Engineer: The target is a MoaD/ThiS family protein from Caldilineaceae, possibly just one domain of it, and the binder is a nanobody.

Target sequence: MQIPVRLSAALAQISGTPRLQVTVSDGATVADVIEALTALHPDLASRLQRAVPMVAGRHAAPGDRVNDGEEVAFLLPVAGGAR

Starting nanobody: QVQLQQSGGGLVQAGGSLRLSCAASGRTSSIYVIGWFRQAPGKEREFVGGIIWSKDIKTYADSVRGRFTISRDDAKATVYLQMNSLKPEDTAVYYCATNDVTNNPRVALGFDIWGQGTQVTVSS

This is the structural model for those sequences.
């Protein structure tokens, strides 16, 4: 199944793109998406630990399952600073 | 320890297809992830896609979604990038890369083993 992933601006600067497509097997979880992102961009790991995962616009936990075509977003819970 | 040998690039007309290969040799049992990157003249290197070897999890940049597909051949320790519906903007040197899991990832902070690069040129 294919999962659209959206990254907040701070994460996107590290990954080089605000959007990714992750292909996973059935029964995959948010944690599997996080593993894919950190494996490809290890410098995201600490920030992804602090990020709030969202599935289809709702708060999710790493153990929550993902569904085909449902967007997974990662939002950073920091006060917005330009610097 | 691990070496990556690339092949398969070349010149193709827009709308065409190419398949790139990235063959790993040496201590290939330590491979966790293989990523594909590209760098066009005058631009920064950008992520194209990647695969977590053991779990067959694939990730693609949005710019190549639906056009590029990653696959692997375990027996040959080889990863392929199938590029379809190619556009002139896909013209770049393509690199595969890996991170040797026996290295300290915090010291390396990303991919530390790179293939030699393969030129892909898409003519209009």
């Amino acid at each position: 199944m294919q999962i659209p992933v959206r990254l907040s601006a701070a994460l996107a600067q590290i990954s080089g793109t605000p959007r990714l497509q992750v292909t996973v097997s059935d029964g995959a979880t948010v944690a599997d998406v996080i593993e894919a992102l950190t494996a490809l961009h290890p410098d995201l790991a600490s920030r992804l630990q602090r990020a709030v995962p969202m599935v289809a616009g709702r708060h999710a936990a790493p153990g929550d399952r993902v569904n085909d075509g449902e967007e997974v977003a990662f939002l950073l819970p920091v006060a917005g600073g330009a610097r | 320890q691990v070496q990556l040998q690339q092949s398969g690039g070349g010149l193709v007309q827009a709308g065409g297809s190419l398949r790139l290969s990235c063959a790993a040799s040496g201590r290939t049992s330590s491979i966790y992830v293989i990523g594909w990157f590209r760098q066009a003249p005058g631009k920064e290197r950008e992520f194209v896609g990647g695969i977590i070897w053991s779990k067959d999890i694939k990730t693609y940049a949005d710019s190549v979604r639906g056009r590029f597909t990653i696959s692997r051949d375990d027996a040959k320790a080889t990863v392929y990038l199938q590029m379809n519906s190619l556009k002139p903007e896909d013209t770049a040197v393509y690199y595969c890369a890996t991170n040797d899991v026996t290295n300290n990832p915090r010291v390396a902070l990303g991919f530390d083993i790179w293939g030699q690069g393969t030129q892909v040129t898409v003519s209009s």

What is the site like?

Analyst: It spans a strand from Arg19 to Val24, a helical face from Asp32 to Leu40, and nearby residues including Ser25, His41 and Pro42. Numbering is sequential in both chains, with no antibody scheme. All structures and binding changes here are computed by a model that assesses predicted interfaces, and none is measured.

Engineer: The first trial gives the binder arginine in place of Lys58 in CDR2, with leucine in place of Gly110 and histidine in place of Phe111 in CDR3. What happens?

Analyst: Predicted binding is reduced. Neither the start nor this variant docks convincingly, so contacts cannot explain why. The start remains the best design so far.

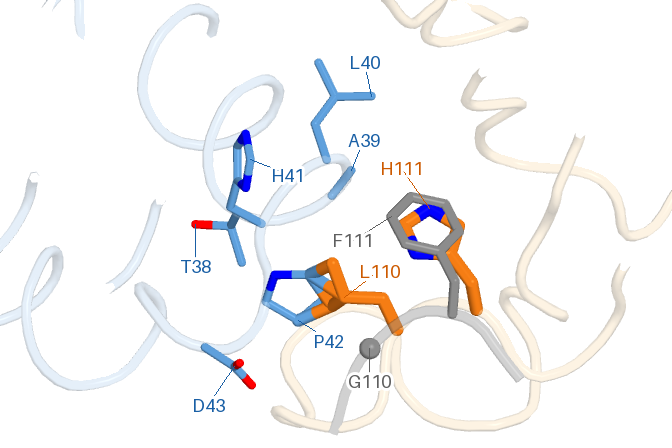
Leucine in place of Gly110 and histidine in place of Phe111 near target Leu40 to Asp43, with old side chains gray, new ones orange and target residues blue. The close-ups each come from a single predicted structure, whose polar contacts are dashed; the text goes by what most predictions agree on, which may be fewer bonds.

Engineer: What about histidine in place of Tyr32 and aspartate in place of Val33 in CDR1, plus valine in place of Gly50 in CDR2?

Analyst: Predicted binding is weaker. Again there is no trustworthy placement to interpret, and the start stays.

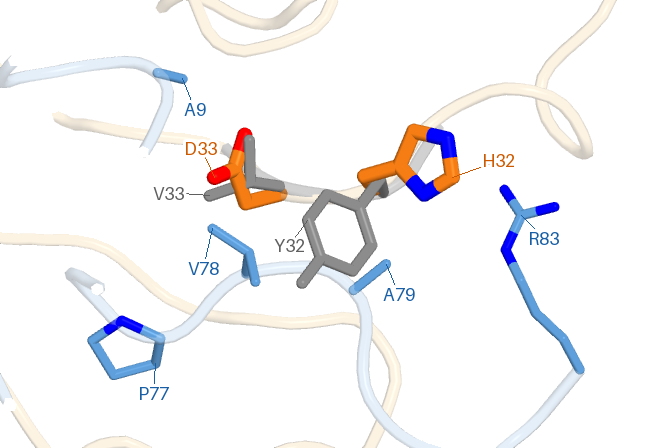
Histidine in place of Tyr32 and aspartate in place of Val33, overlaid near target Ala9, Pro77 and Val78.

Engineer: And tyrosine in place of Ile57 in CDR2, with glycine in place of Pro105 and tyrosine in place of Phe111 in CDR3?

Analyst: The modelled interface improves, and a credible pose appears. Tyr57 lies against target Val24, Ser25, Asp32 and Ala36, hydrogen bonding to Ser25. Tyr111 hydrogen bonds to the backbone of target Leu40, presumably through the hydroxyl that phenylalanine lacks. Gly105 makes no lasting contact. Credit cannot be divided, and all three carry forward.

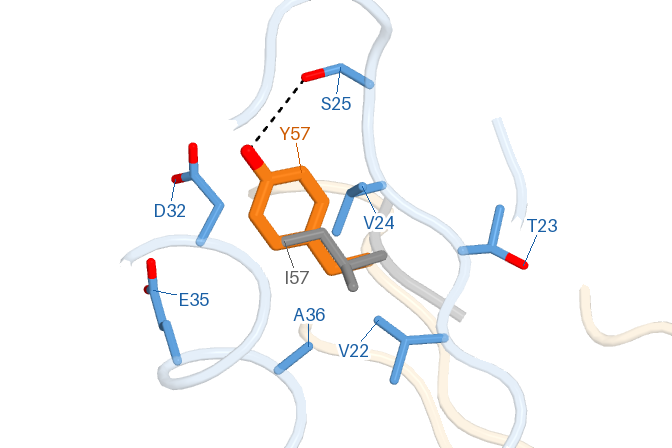
Tyrosine in place of Ile57 beside target Val24, Ser25, Asp32 and Ala36.

Engineer: Next come valine in place of Thr59 in CDR2, and valine in place of Leu109 and aspartate in place of Gly110 in CDR3.

Analyst: Predicted binding is much stronger. Thr59 rested only on target Leu20, whereas Val59 nestles among Leu20, Val22, Ala36, Leu37 and Leu40. Trading a hydroxyl for a methyl plausibly suits this greasy patch between strand and helix, though the change is not isolated. Val109 grazes target Pro42 much as leucine did, and now Asp43, while Asp110 loses glycine's faint touch on Pro42. All three enter the best design so far.

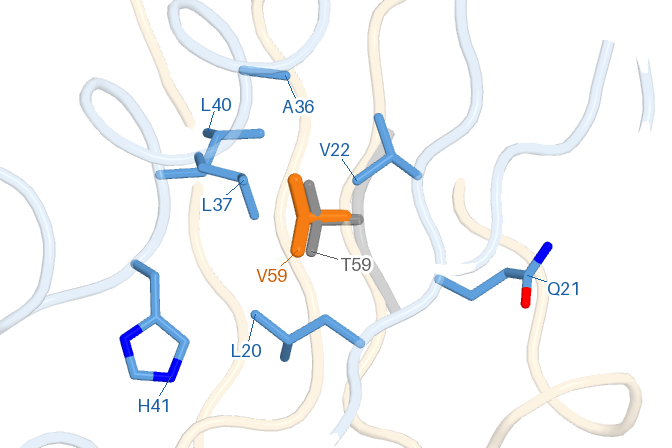
Valine in place of Thr59 among target Leu20, Val22, Ala36, Leu37 and Leu40.

Engineer: How does it fare with valine in place of Ile34 in CDR1, leucine in place of Trp53 in CDR2 and methionine in place of Asn99 in CDR3?

Analyst: The modelled interface deteriorates sharply, and the binder docks differently. Residue 34 goes from brushing target Leu40 to brushing Pro77, and Met99 meets target Leu75. Neither Trp53 nor Asn99 had a persistent contact, nor does Leu53, so any role they have may be in shaping the loops. None is kept.

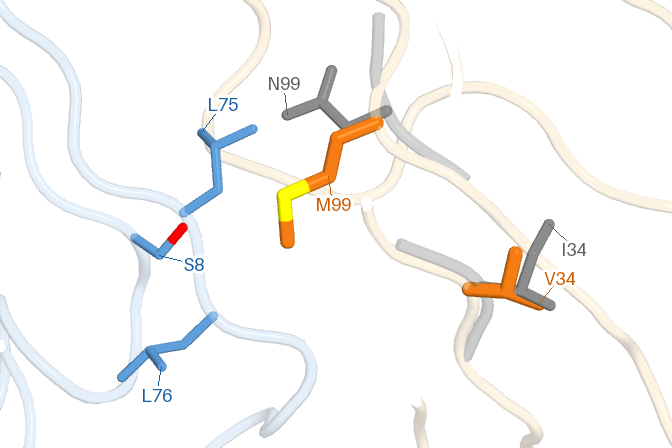
Methionine in place of Asn99 and valine in place of Ile34, overlaid near target Ser8, Leu75 and Leu76.

Engineer: Suppose valine in place of Ile34 and methionine in place of Asn99 come with valine in place of Ile52 in CDR2?

Analyst: Predicted binding is greatly reduced, again in a different pose. Ile52 covered target Glu35, Ala39 and Leu40 on the helix. Val52 sits against target Pro77, which Val34 skims, and Met99 finds Leu75. These new nonpolar contacts apparently do not compensate, and the variant is dropped.

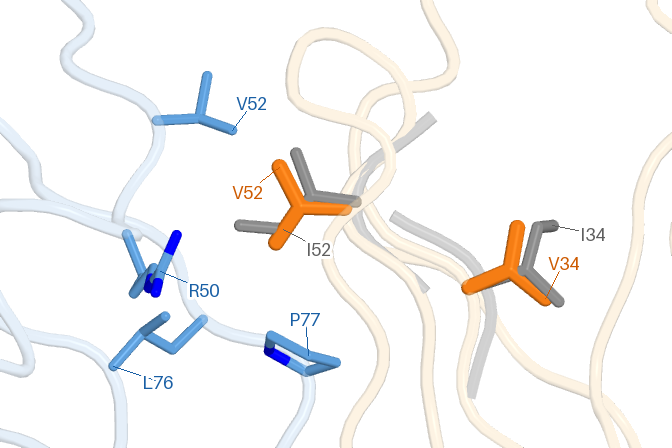
Valine in place of Ile52 and of Ile34, overlaid near target Val52, Leu76 and Pro77.

Engineer: What of valine in place of Ile52, methionine in place of Asn99 and, in CDR3, proline in place of Ala108?

Analyst: Predicted binding is far weaker, with no reliable docking. Valine is one carbon shorter and may cover the target helix less well. Ala108 had no stable contact, but proline could constrain its loop. All three are discarded.

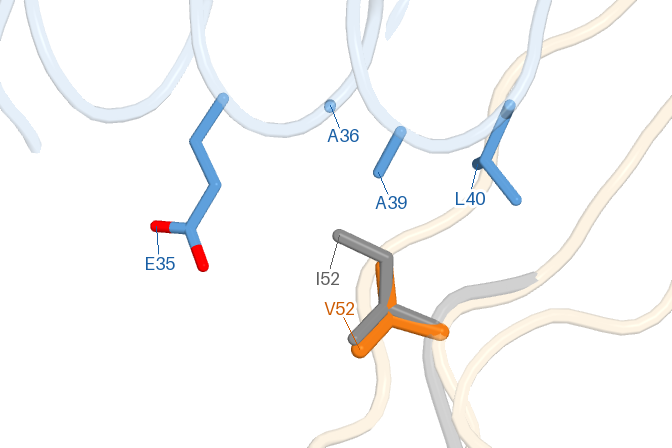
Valine in place of Ile52, overlaid beside target Glu35, Ala39 and Leu40.

Engineer: And valine in place of both Ile34 and Ile52, with leucine in place of Trp53?

Analyst: The modelled interface deteriorates badly. Both valines end up by target Pro77, away from the helix, and Leu53 finds no regular partner. So Met99 is not needed for the pose to move. Every relocated pose includes Val34, though never alone. The best design so far stands.

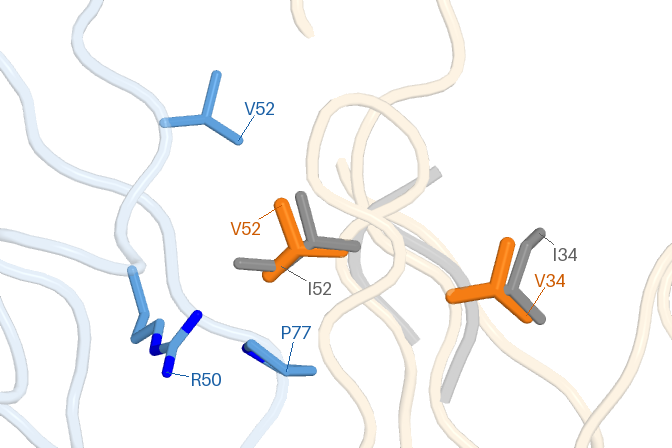
Valine in place of Ile52 and of Ile34, overlaid near target Arg50, Val52 and Pro77.

Engineer: Now take isoleucine in place of Tyr57, threonine in place of Val59 and, in CDR3, lysine in place of Arg106.

Analyst: Predicted binding is much reduced, and the placement becomes uncertain. Isoleucine lacks the ring that spanned target Val24 to Ala36 and the hydroxyl for bonding to Ser25 and Asp32. Threonine returns a polar group to the greasy patch. Arg106 only skimmed target Glu35, so it seems a less likely cause. Nothing carries forward.

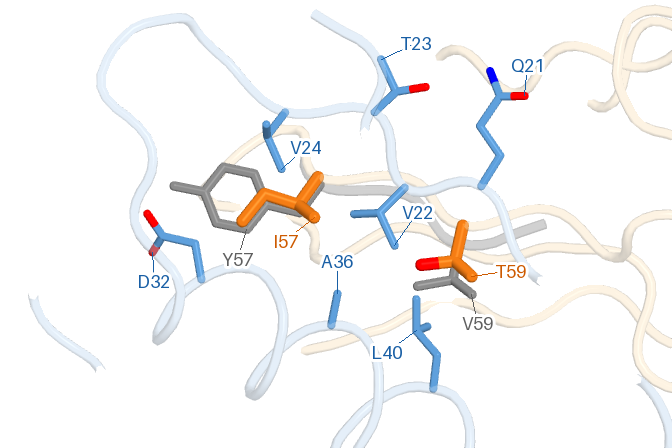
Isoleucine in place of Tyr57 and threonine in place of Val59 near target Val22, Val24, Ala36 and Leu40.

Engineer: What if isoleucine in place of Tyr57 and threonine in place of Val59 accompany phenylalanine in place of Tyr111?

Analyst: Again predicted binding is far weaker, without a dependable pose. Besides the CDR2 losses, removing the hydroxyl of Tyr111 probably costs its bond to the target Leu40 backbone, though that share cannot be separated. The variant is set aside.

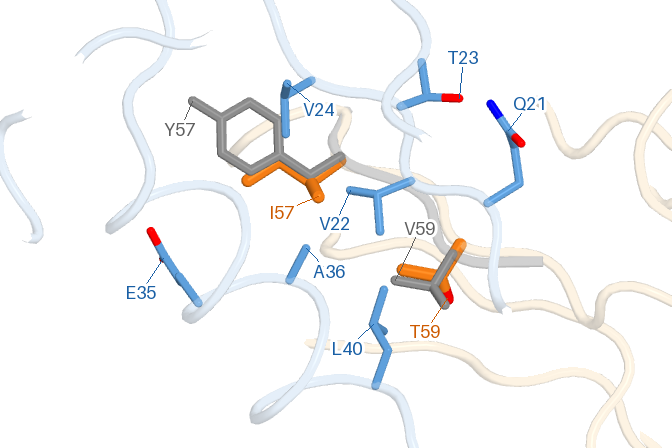
Isoleucine in place of Tyr57 and threonine in place of Val59, overlaid near target Val22, Val24, Ala36 and Leu40.

Engineer: How about proline in place of Ile51 in CDR2, glycine in place of Val59 and leucine in place of Val109?

Analyst: The modelled interface deteriorates severely, and no clear pose survives. Glycine leaves nothing to fill the patch around target Leu20 and Leu37, and proline may distort CDR2. Ile51 only brushed target Leu40, and Val109 only Pro42 and Asp43. None is retained.

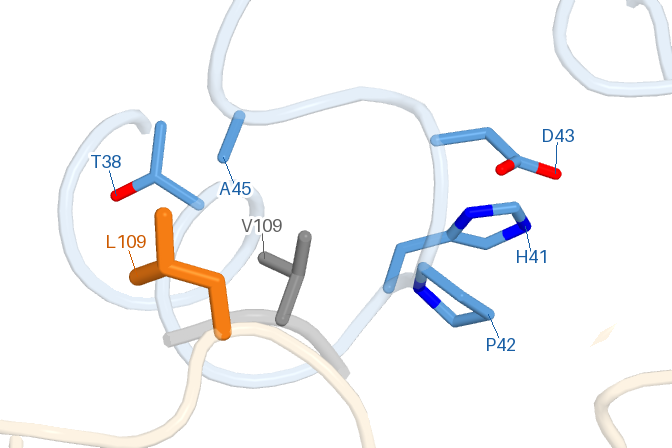
Leucine in place of Val109, overlaid near target His41, Pro42 and Asp43.

Engineer: And isoleucine in place of Tyr57, threonine in place of Val59 and leucine in place of Val109?

Analyst: Predicted binding is greatly reduced, with docking unresolved. The same CDR2 pair has now accompanied a large predicted loss with three different partners, which points to the pair more than to the light contacts of Val109. The best design so far is unchanged.

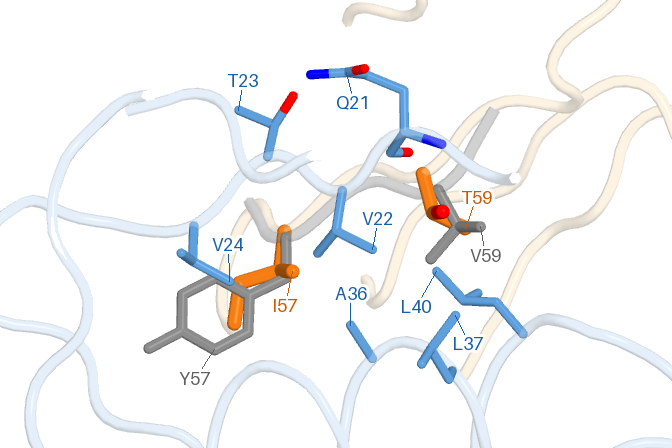
Isoleucine in place of Tyr57 and threonine in place of Val59, overlaid near target Val24, Ala36, Leu37 and Leu40.

Engineer: What comes of aspartate in place of Tyr32, glycine in place of Ile34 and phenylalanine in place of Tyr57?

Analyst: Predicted binding is improved. Phe57 keeps the ring against target Val24, Asp32 and Ala36 without either hydrogen bond, suggesting that the ring matters more than the hydroxyl. Binder residues 32 and 33 both lose contact with target Ala39, while Gly34 still grazes Leu40, so bulk at 34 seems unnecessary. The contacts do not explain the gain. All three are carried forward.

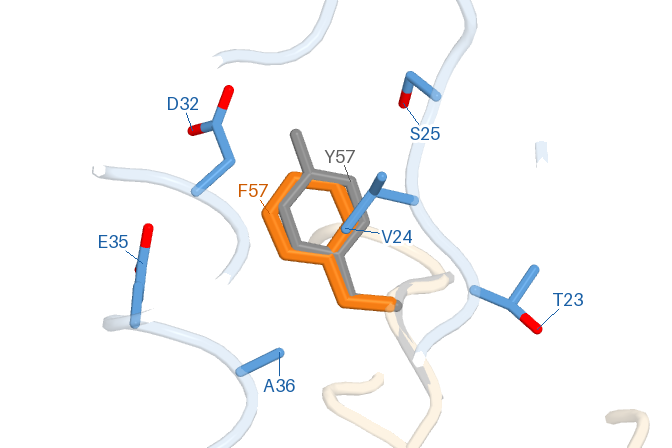
Phenylalanine in place of Tyr57 beside target Val24, Ser25, Asp32 and Ala36.

Engineer: Within CDR2, what about tyrosine in place of Lys55, glutamate in place of Asp56 and alanine in place of Lys58?

Analyst: Predicted binding is much weaker, and the pose is no longer credible. Tyrosine cannot reproduce the salt bridge from Lys55 to target Glu35. Lys58 lay against target Thr23 and shared a backbone hydrogen bond with it, which alanine could in principle keep. Asp56 hardly reached Thr23. The lost charge pair is a plausible cause, and none is adopted.

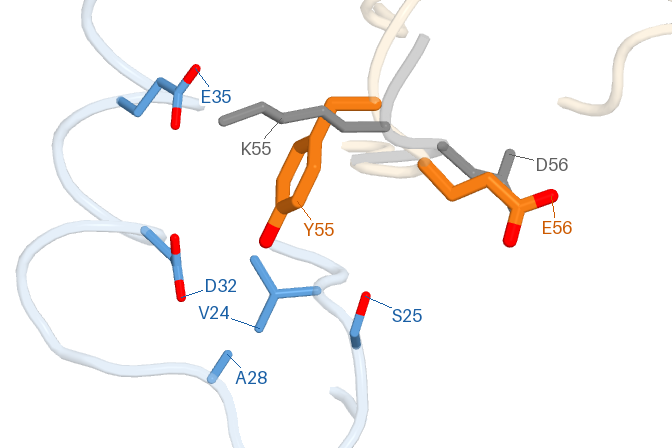
Tyrosine in place of Lys55 and glutamate in place of Asp56, overlaid near target Ser25, Asp32 and Glu35.

Engineer: Then leucine in place of both Ile51 and Phe57, with lysine in place of Tyr111?

Analyst: The modelled interface deteriorates markedly, leaving no convincing placement. Ile51 had little contact to lose, but two rings disappear. Leucine may not match the flat cover over target Val24 and Ala36, and lysine brings charge to where Tyr111 met nonpolar Leu40 and Pro42. The variant is dropped.

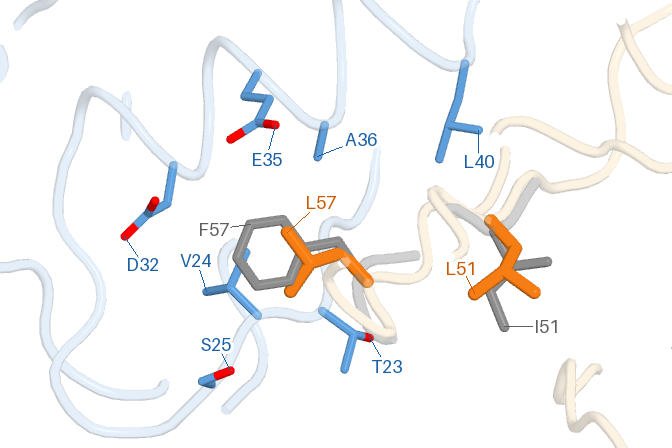
Leucine in place of Phe57 and of Ile51, overlaid near target Val24, Asp32, Ala36 and Leu40.

Engineer: What happens with leucine in place of Trp53, tyrosine in place of Phe57 and methionine in place of Asn99?

Analyst: Predicted binding is sharply reduced, and docking is indeterminate. Tyrosine served at 57 earlier, so suspicion falls on the other two, although neither Trp53 nor Asn99 holds the target directly. They may support the loops. The best design so far stays.

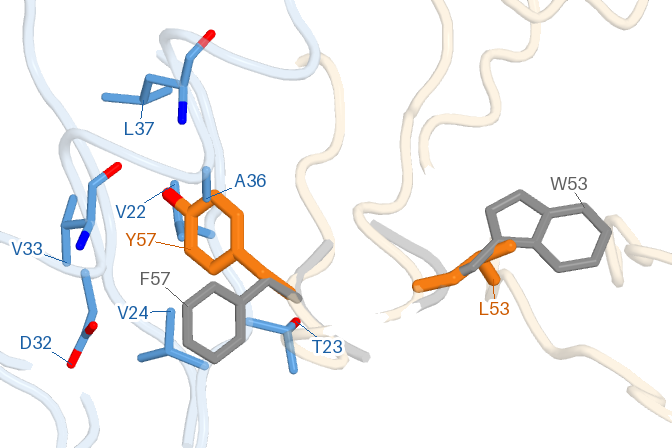
Tyrosine in place of Phe57 and leucine in place of Trp53, overlaid near target Val24, Asp32 and Ala36.

Engineer: And serine in place of Val59, threonine in place of Val109 and asparagine in place of Tyr111?

Analyst: Predicted binding is far weaker, with no settled pose. Serine is small and polar for the patch at target Leu20 and Leu37, and asparagine probably cannot cover Leu40 and Pro42 as the ring did. Val109 only skirted target His41, Pro42 and Ala45. None is kept.

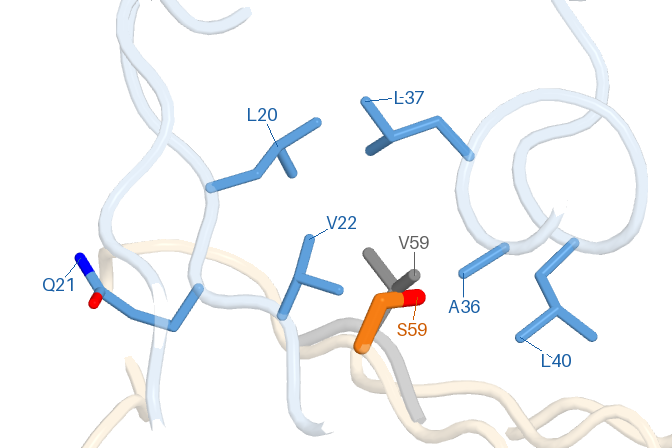
Serine in place of Val59 among target Leu20, Ala36, Leu37 and Leu40.

Engineer: How about phenylalanine in place of both Val33 and Ile51, with methionine in place of Tyr111?

Analyst: The modelled interface deteriorates greatly and yields no firm pose. All three original residues reached target Leu40, Ile51 only faintly. Two new rings could crowd that spot, while methionine lacks tyrosine's hydrogen bond donor. These are discarded too.

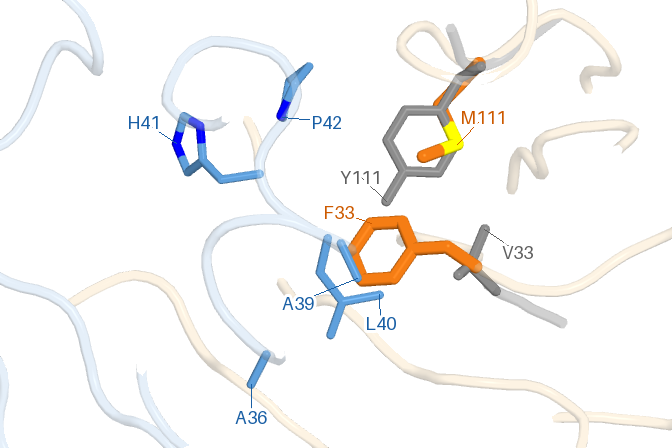
Methionine in place of Tyr111 and phenylalanine in place of Val33, overlaid near target Ala39, Leu40 and Pro42.

Engineer: Which design is best overall?

Analyst: The one from the thirteenth trial, with a confidently modelled interface and much stronger predicted binding than the start. It carries Asp32, Gly34, Phe57, Val59, Gly105, Val109, Asp110 and Tyr111.

Its sequence: QVQLQQSGGGLVQAGGSLRLSCAASGRTSSIDVGGWFRQAPGKEREFVGGIIWSKDFKVYADSVRGRFTISRDDAKATVYLQMNSLKPEDTAVYYCATNDVTNNGRVAVDYDIWGQGTQVTVSS

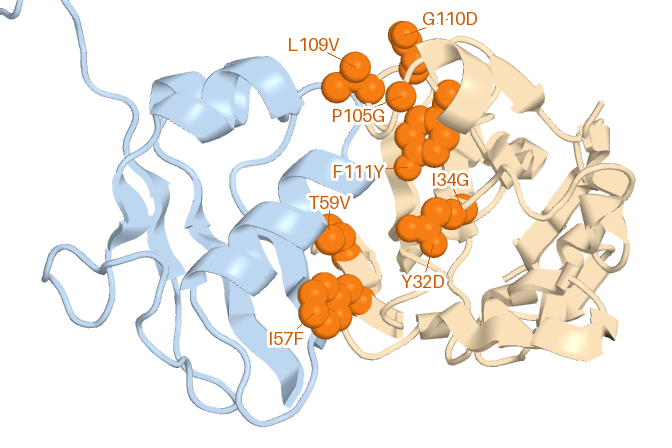
The whole final complex, with the target pale blue, the binder pale orange and side chains that differ from the start as orange spheres.

Engineer: So what does this target want from a binder?

Analyst: The predictions favor nonpolar cover of its helix and neighboring strand: valine at binder position 59 against Leu20, Ala36, Leu37 and Leu40, an aromatic ring at 57 over Val24 and Ala36, and isoleucine at 52 along the helix. Binder Val33, framework Phe37 and Phe47, and Tyr111 surround target Leu40 and Pro42, with the tyrosine adding a hydrogen bond.

Polar contacts line the edges. Binder Lys55 pairs with target Glu35, the backbones of binder Lys58 and Tyr60 bond to target Thr23 and Gln21, and framework Asp62 and Arg65 rest on target Arg19 and Gln21.

Because replacements came in groups, each preference is an inference. The predictions disfavor polar or absent side chains at 59, losing the ring at 57 or 111, removing the charge at 55, and crowding target Leu40. They also favor leaving binder Trp53 and Asn99 alone, even though neither makes a lasting contact.